# Elongation factor Ts and a nanobody: reading an interface step by step

## The surface the binder covers

The target is elongation factor Ts from a member of the Patescibacteria group, a protein family that helps recycle elongation factor Tu during protein synthesis. The chain shown may be one domain of it.

Target sequence: MTGRVYAYVHNGGQVGAMIAVMSETDFAAKSAEFEVLCKELCLQIASMNPKNIKALLKQAYIRDPKKTIAELIQEYSARFKEKIVVRALERFAVK

The binder is a nanobody, a single antibody domain that usually meets its target through three loops, CDR1, CDR2 and CDR3. Residues are counted straight along each chain.

Starting binder sequence: EVQLVESGGGVVQPGGSLRLSCVASRIIVSKHSMAWYRQTPGNQRDWLATIGRDGFIFYADSVKGRFTVSRDNAKNTVYLQMNSLRPEDTALYYCRDLNNMYWGQGTLVTVSS

Predicted complex (target, then binder):
Amino acid sequence: MTGRVYAYVHNGGQVGAMIAVMSETDFAAKSAEFEVLCKELCLQIASMNPKNIKALLKQAYIRDPKKTIAELIQEYSARFKEKIVVRALERFAVK
Amino acid sequence: EVQLVESGGGVVQPGGSLRLSCVASRIIVSKHSMAWYRQTPGNQRDWLATIGRDGFIFYADSVKGRFTVSRDNAKNTVYLQMNSLRPEDTALYYCRDLNNMYWGQGTLVTVSS
């Protein structure tokens, strides 16, 4: 298993998120499409402050609320034909 | 039981401004993440902006710099200030409570000369 870490700090530096997302290959992990997924997950985390990974996965995706975050990840997994798993997340806020 | 009522839509010339309001009942808007969406016929609703329960504000790239979201806790109201309006901003605008998945009925904005 491989993957990548992605971090997002919102304008003004007052809220941000970091995520570790796993894939089976470096091809997937290094792709532009994988980076888009990581960025969208970080924006979701920063916006909605999920308690943990299970809570994140159950949230409606802000950009397309007809699907959950779990379903979004499954769409990417199907596209790459690889398992994609969120390993860890952290959110930081000054308030 | 939760109701979100949008208002402030209307007809405006390109380059003009409008302020939309979303008045909530049966929830306290400062305890919820609230968002604005818009929809044109035949398309899905597009996310525009979110004001989180902790007060952080996020914008879609298409409206950043032109639209400003805010709230007035005393009036239990969320606002969308729309400046520099363009014909492509013509849409039905919706307020949403992201914590409870409730939608308002929408308010129509038409940008035309």
């Amino acid at each position: 298993m491989t993957g990548r870490v992605y971090a997002y700090v919102h304008n003004g530096g007052q809220v941000g998120a970091m995520i570790a997302v796993m894939s089976e290959t470096d091809f997937a992990a290094k792709s532009a499409e994988f980076e888009v997924l990581c960025k969208e997950l970080c924006l979701q985390i920063a916006s909605m402050n999920p308690k943990n990974i299970k809570a994140l996965l159950k949230q409606a995706y802000i950009r397309d609320p007809k699907k959950t975050i779990a379903e979004l990840i499954q769409e990417y997994s199907a596209r790459f034909k690889e398992k994609i798993v969120v390993r860890a997340l952290e959110r930081f806020a000054v308030k | 039981e939760v109701q979100l009522v949008e208002s402030g839509g209307g007809v405006v010339q390109p380059g003009g401004s409008l302020r939309l309001s979303c008045v909530a009942s049966r929830i306290i808007v400062s305890k919820h993440s609230m968002a604005w969406y818009r929809q044109t016929p035949g398309n899905q609703r597009d996310w525009l902006a979110t004001i989180g329960r902790d007060g952080f504000i996020f914008y879609a790239d298409s409206v950043k710099g032109r639209f400003t979201v805010s709230r007035d806790n005393a009036k239990n109201t969320v606002y969308l200030q729309m400046n520099s309006l363009r014909p492509e901003d013509t849409a039905l605008y919706y307020c949403r409570d992201l914590n409870n998945m409730y939608w308002g009925q929408g308010t129509l904005v038409t940008v035309s000369s």

The covered surface is mixed. Target residues A46, S47 and M48 lie on a helix; V15, R91 and A93 lie on strands; H10, Q14, I62, R63, P65 and K95 sit in loops. So greasy patches lie beside polar backbone and positive charge.

In the starting model, binder CDR2 does much of the work. F58 packs against H10, V15, A46 and S47, F56 covers Q14, V15, A93 and K95, and D54 forms a salt bridge with R91. From CDR1, S33 touches M48. From CDR3, L98 meets M48 and I62, while R96 rests on P65. Framework residues Y37, W47 and W103 cover the I62 to P65 stretch.

The structures and the binding outcomes below are all computed; none has been measured. Each step tests one or more substitutions on the parent, meaning the best design so far.

## CDR2 and the edge of CDR3

Step 1. In CDR2, what happens when D54L, G55L and F58H are made together?

Result: Predicted binding is far weaker, so the parent stays. The parent's D54 pairs with R91, G55 only grazes K95, and F58 packs on H10, V15, A46 and S47. For the variant, the model finds no placement worth trusting, so its new contacts cannot be read. One likely contributor is H58, which is smaller and more polar than phenylalanine and may fill this patch less well.

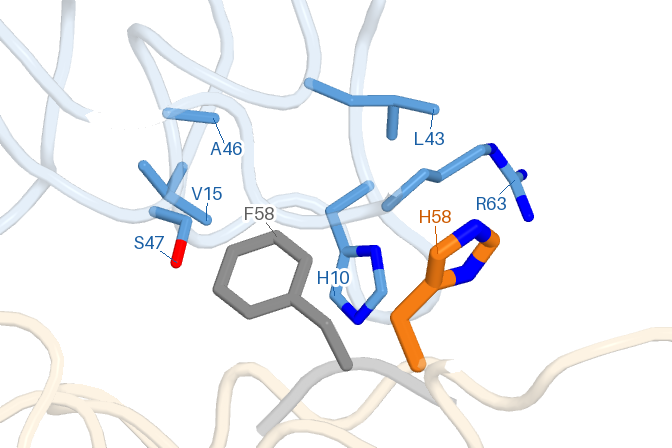
Close-up of F58H, with the old side chain in gray, the new one in orange, and target residues including H10, V15, L43, A46 and S47 in blue. Only one of the repeated predictions is pictured each time, with dashes for its possible hydrogen bonds; the text goes by what most predictions agree on, which may be fewer bonds.

Step 2. In CDR3, what does R96F do on its own?

Result: Computed binding goes up, and R96F is carried into the new parent. Both arginine and phenylalanine pack on P65, but F58 now also reaches L43 on the target's helix. An uncharged ring may suit the proline better than a charged chain does, at least in this setting.

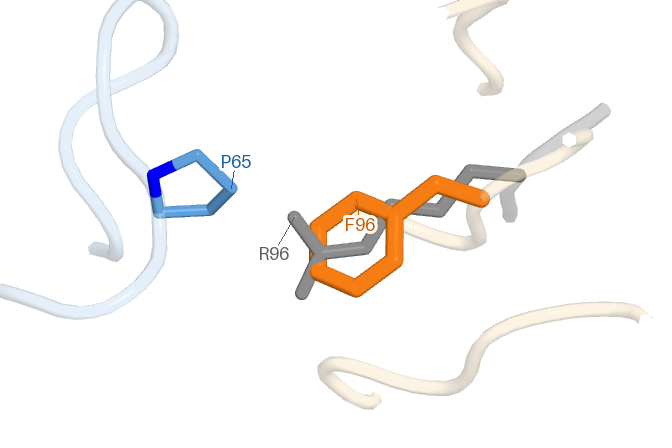
Close-up of R96F beside target residue P65.

## Across CDR1 and CDR2

Step 3. Can S33L in CDR1 be combined with D54E and F58L in CDR2?

Result: The triple scores below the parent and is dropped. L33 gains ground, touching S47 and I62 as well as M48, and E54 keeps the salt bridge with R91. But L58 holds only L43, where F58 also covered H10, V15, A46 and S47. The whole pose shifts: F56 leaves Q14 and V15 for H10, L43 and S47, and W47 loses I62. Leucine's lack of a broad ring may explain part of the drop, though the three changes are not separated.

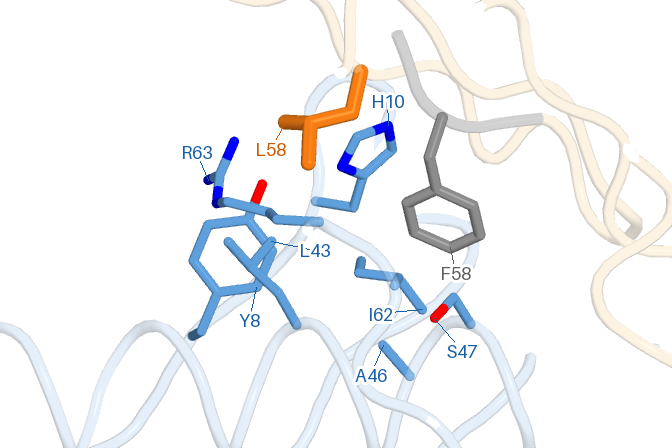
Close-up of F58L with target residues including H10, L43, A46, S47 and I62.

Step 4. What if only F56 changes, through F56I?

Result: The substitution underperforms in silico, and the parent keeps F56. Phenylalanine packs on Q14, V15, A93 and K95; isoleucine keeps Q14 and V15 but loses the other two. Since nothing else changes, the drop belongs to this position. The smaller side chain, without a ring, probably covers too little.

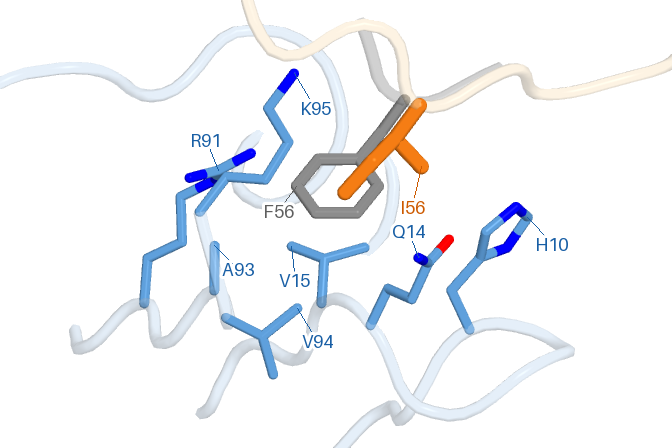
Close-up of F56I with target residues including Q14, V15, A93 and K95.

Step 5. How does CDR2 take T50V, F56W and F58H together?

Result: Computed binding goes down sharply, leaving the parent in place. T50 had only a faint contact with I62, whereas F56 and F58 anchored much of the loop. No reliable pose emerges, so the fate of those anchors is unknown. H58 again puts a smaller, more polar group where phenylalanine had packed, a plausible but unproven cause.

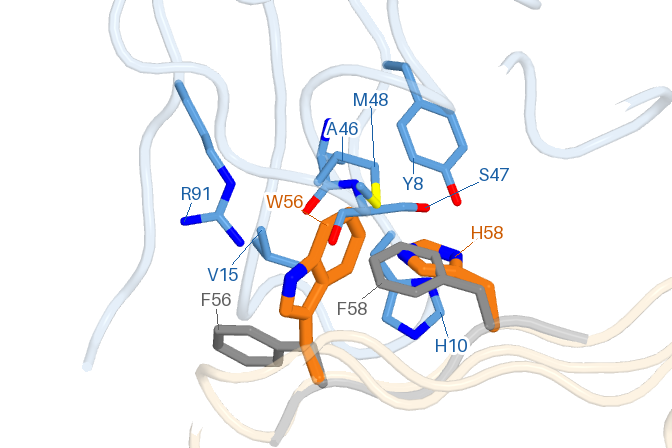
Close-up of F56W and F58H, laid onto the earlier design's pose, with target residues including H10, V15, A46 and S47.

Step 6. What follows from D54V, F56E and F58H?

Result: This variant scores far below the parent, which is retained. In the parent, D54 bridges to R91 and its backbone hydrogen-bonds to K95, while the two phenylalanines pack on either side of V15. The model cannot place the variant with confidence. Glutamate's charge is probably a poor match for the apolar V15 and A93 that F56 covered, but the step does not isolate it.

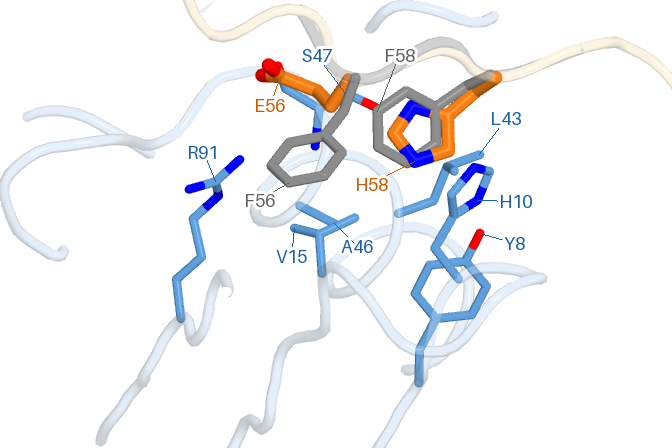
Close-up of F58H and F56E, laid onto the earlier design's pose, with target residues including H10, V15, A46, S47 and R91.

## CDR2 alongside CDR3

Step 7. Does the interface accept D54E and F56E in CDR2 with N99D in CDR3?

Result: Predicted binding is much weaker, and none of the three is kept. F58 is untouched this time, yet the model still gives no dependable pose. D54 had its bridge to R91, F56 its four packing partners, and N99 only a light brush with M48. The charged E56 remains a reasonable suspect, for the same reason as before.

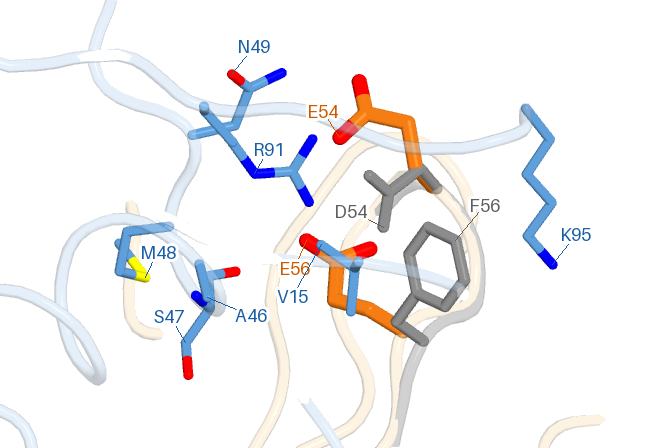
Close-up of F56E and D54E, laid onto the earlier design's pose, with target residues including V15, R91 and K95.

Step 8. What do D54Q, G55D and F96Y do as a set?

Result: The set underperforms the parent by a wide margin in silico, so the parent is unchanged. Q54 gives up the salt bridge with R91, though its side chain hydrogen-bonds to the backbone of K95 and packs there. D55 still only grazes K95, and Y96 stays on P65. Elsewhere S33 gains a hydrogen bond to the backbone of S47, while F56 loses Q14 and K95. That lost packing may matter, but the contacts do not fully explain so large a fall.

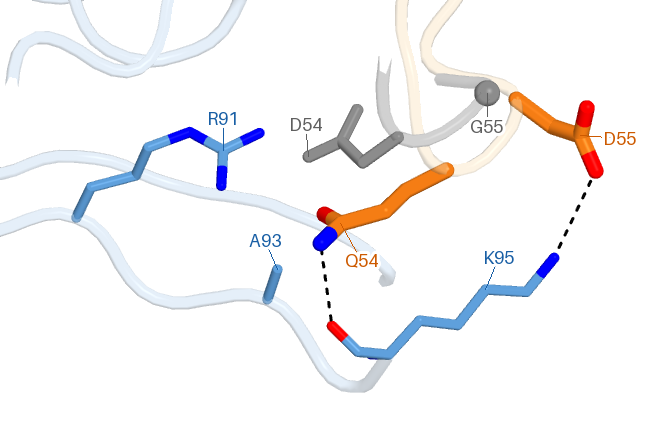
Close-up of D54Q and G55D with target residues R91, A93 and K95.

Step 9. How do G55D and F56I fare alongside M101G in CDR3?

Result: Computed binding goes down, and the parent carries on. I56 again keeps Q14 and V15 but gives up A93 and K95. D55 and G101 make no lasting contact, so M101's packing on A60 is gone, and F58 lets go of L43. F56I was harmful alone, so it probably contributes here; the other two shares are unknown.

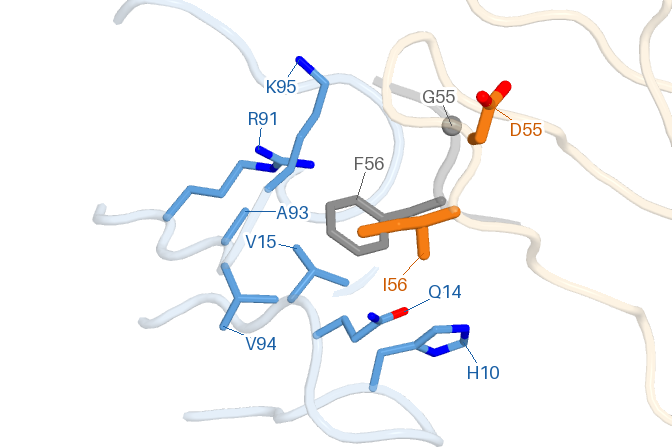
Close-up of F56I and G55D with target residues including Q14, V15, A93 and K95.

Step 10. One substitution per loop: what happens with S33L, F58M and M101D?

Result: Predicted binding is far weaker than the parent's, and the trio is set aside. The parent uses S33 on M48, M101 on A60, and F58 on H10, V15, L43, A46 and S47. The variant has no trustworthy pose to compare. Methionine is greasy but has no ring, which may leave F58's broad site less well filled.

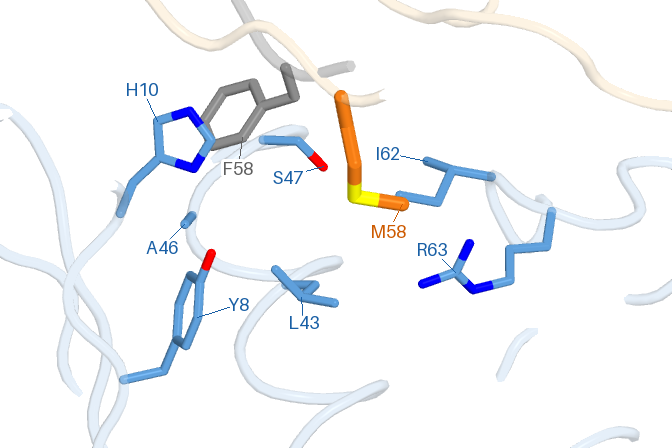
Close-up of F58M with target residues including H10, L43, A46, S47 and I62.

Step 11. What if tyrosine goes in at three places, as G55Y, F56Y and F96Y?

Result: The variant scores below the parent, so no tyrosine is carried forward. Y56 looks good on paper: it keeps all of F56's packing and its side chain adds hydrogen bonds to the backbone of Q14, V94 and K95. Y55 still hardly meets K95, Y96 stays on P65, and F58 loses L43. These contacts do not explain the drop, and the step cannot say which tyrosine is responsible.

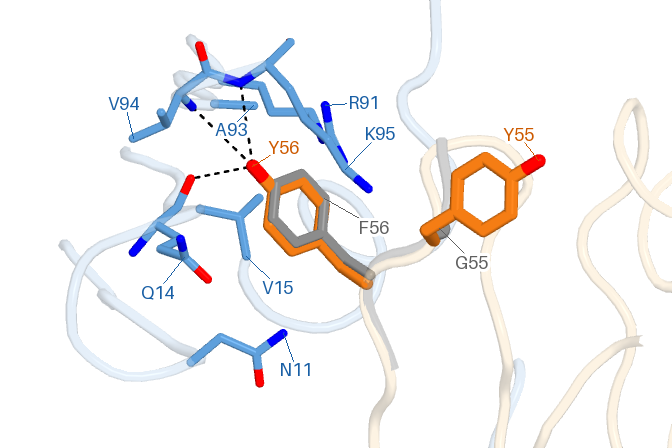
Close-up of F56Y and G55Y with target residues including Q14, V15, A93, V94 and K95.

## All three loops

Step 12. What do S33A, F56Y and M101G do together?

Result: The trio outperforms the parent in silico, and all three substitutions join R96F in the new parent. A33 keeps its place on M48 without serine's hydroxyl. Y56 holds F56's packing and again hydrogen-bonds to the backbone of Q14, V94 and K95. G101 gives up A60, and F58 loses L43, so the gain comes despite some lost packing. A ring that also carries a polar group plausibly suits this mixed site, but the credit is shared.

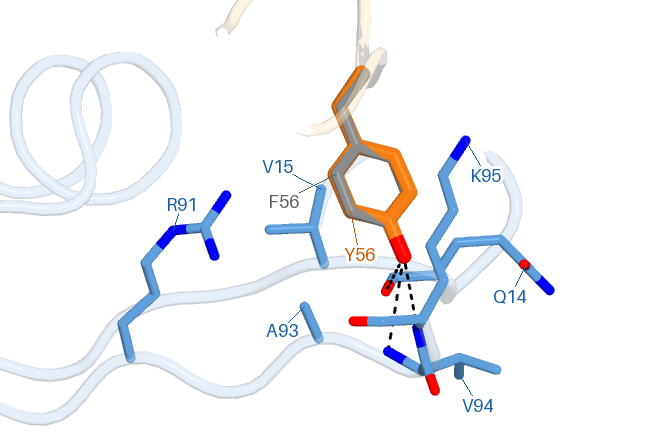
Close-up of F56Y with target residues including Q14, V15, A93, V94 and K95.

Step 13. How does CDR2 respond to D54Y, G55F and F58S?

Result: Computed binding falls steeply, and the parent holds. It had D54 on R91 and K95, and F58 on H10, A46 and S47; the variant's own contacts cannot be judged, because its pose is unreliable. Serine is small and polar, so S58 probably leaves much of the phenylalanine's space empty. Y54 and F55 may also play a part.

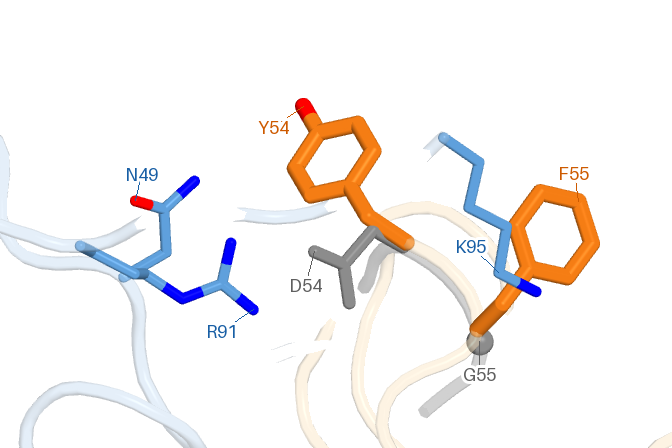
Close-up of D54Y and G55F, laid onto the earlier design's pose, with target residues N49, R91 and K95.

Step 14. Can D54N in CDR2 go with F96Y and L98V in CDR3?

Result: Predicted binding is much weaker, so the parent is kept. D54 had paired with R91, F96 had packed on P65, and L98 had packed on M48 and I62. The model settles on no clear arrangement for their replacements. Valine is smaller than leucine and may fill the space by M48 and I62 less well, though nothing here isolates it.

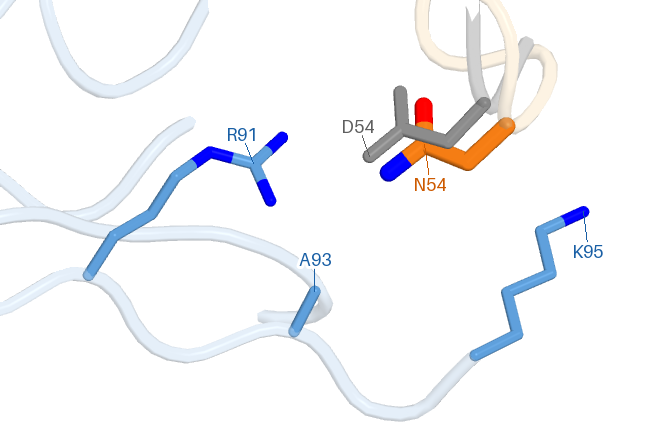
Close-up of D54N with target residues R91, A93 and K95.

## CDR2 over the helix and strands

Step 15. What comes of R53I and D54G in CDR2 with F96R in CDR3, which restores the starting arginine?

Result: Computed binding goes up, and all three changes enter the new parent. R53 had barely met N49; I53 packs on M48 and N49, and its backbone hydrogen-bonds to the backbone of S47 and to R91. G54 loses the salt bridge and keeps only a faint touch on K95. R96 still packs on P65, and F58 regains L43. An apolar side chain beside M48 is a sensible fit and may help offset the lost bridge, but the three effects are not separated.

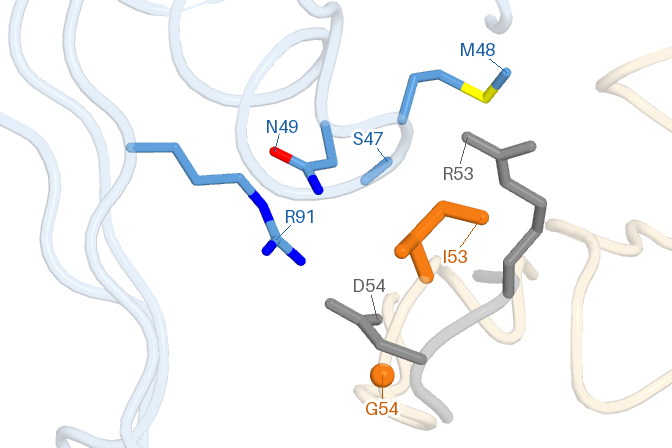
Close-up of R53I and D54G with target residues S47, M48, N49 and R91.

Step 16. What happens with G52A and Y56F in CDR2 plus L98F in CDR3?

Result: The variant scores far below the parent, which stays as it is. A52 now packs on S47 and T50 reaches M48, but I53 loses its packing on M48 and N49 and its backbone bond to S47. F56 keeps the packing but, lacking a hydroxyl, cannot make Y56's hydrogen bond to the backbone of K95. F98 trades I62 for A60. The loosened I53 may be a large part of the cost, whichever substitution causes it.

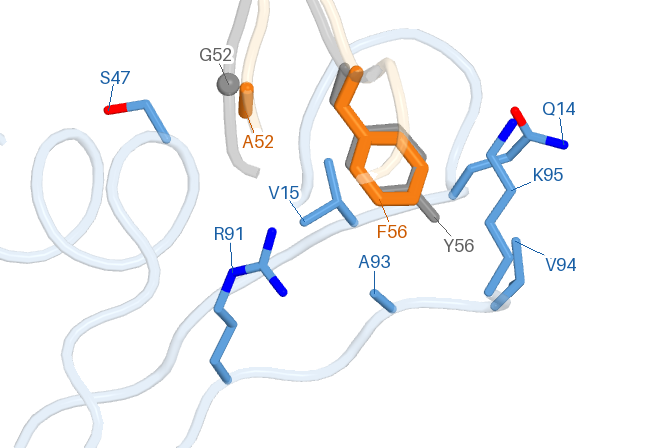
Close-up of Y56F and G52A with target residues including Q14, V15, S47, A93 and K95.

Step 17. And T50K, alone in CDR2?

Result: Predicted binding is far weaker, and the parent keeps T50. Threonine only skims S47 and I62, yet replacing it costs the model its confident pose. With no other change, the fall belongs to this position. A long, charged chain is probably hard to fit so close to the apolar I62.

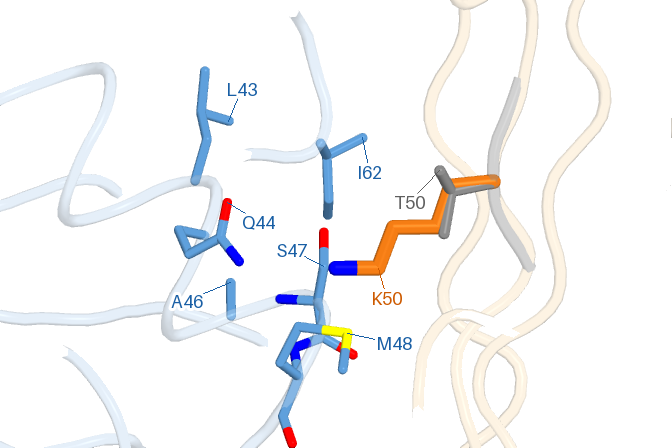
Close-up of T50K, laid onto the earlier design's pose, with target residues including S47, M48 and I62.

## The complete interface

The best design overall is the one from step 15. Against the starting binder it carries S33A, R53I, D54G, F56Y and M101G, with R96 back in place. Its computed binding is far above the start, and its modelled interface is confident.

Final binder sequence: EVQLVESGGGVVQPGGSLRLSCVASRIIVSKHAMAWYRQTPGNQRDWLATIGIGGYIFYADSVKGRFTVSRDNAKNTVYLQMNSLRPEDTALYYCRDLNNGYWGQGTLVTVSS

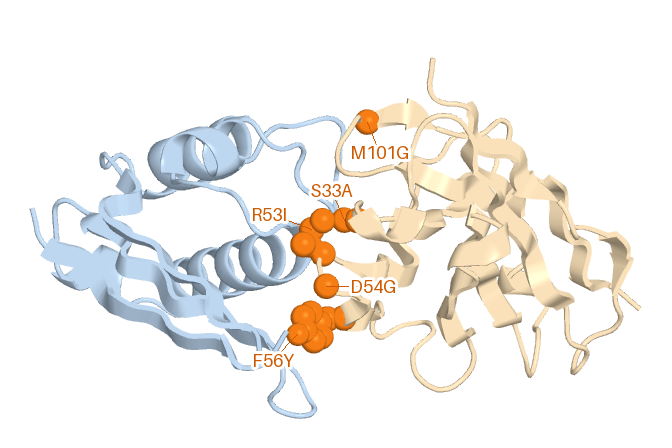
The whole final complex, with the target in pale blue, the binder in pale orange, and the side chains that differ from the start as orange spheres.

## What this target wants from a binder

The predictions favor a broad aromatic at 58, set against H10, L43, A46 and S47. Histidine, leucine, methionine and serine all appear there only in losing variants, though always with other changes.

At 56 they favor a ring that covers Q14, V15 and A93. Isoleucine is worse even alone. Tyrosine can add a hydrogen bond to the backbone of K95, but it appears in both a losing and a winning set, so it needs the right company.

At 53, isoleucine beside M48 and N49 belongs to the best design. The salt bridge from D54 to R91 looks dispensable in that setting, since G54 is there too; other replacements at 54 all sit in losing sets.

Small residues suit 33, next to M48, and L98 is best left alone on present evidence. At 96, phenylalanine helps the starting design, yet arginine returns in the best one, so the choice depends on its surroundings.

What to avoid: lysine at 50, which fails alone, and, more tentatively, glutamate at 56 or bulk and charge at 55, which have only failed in company.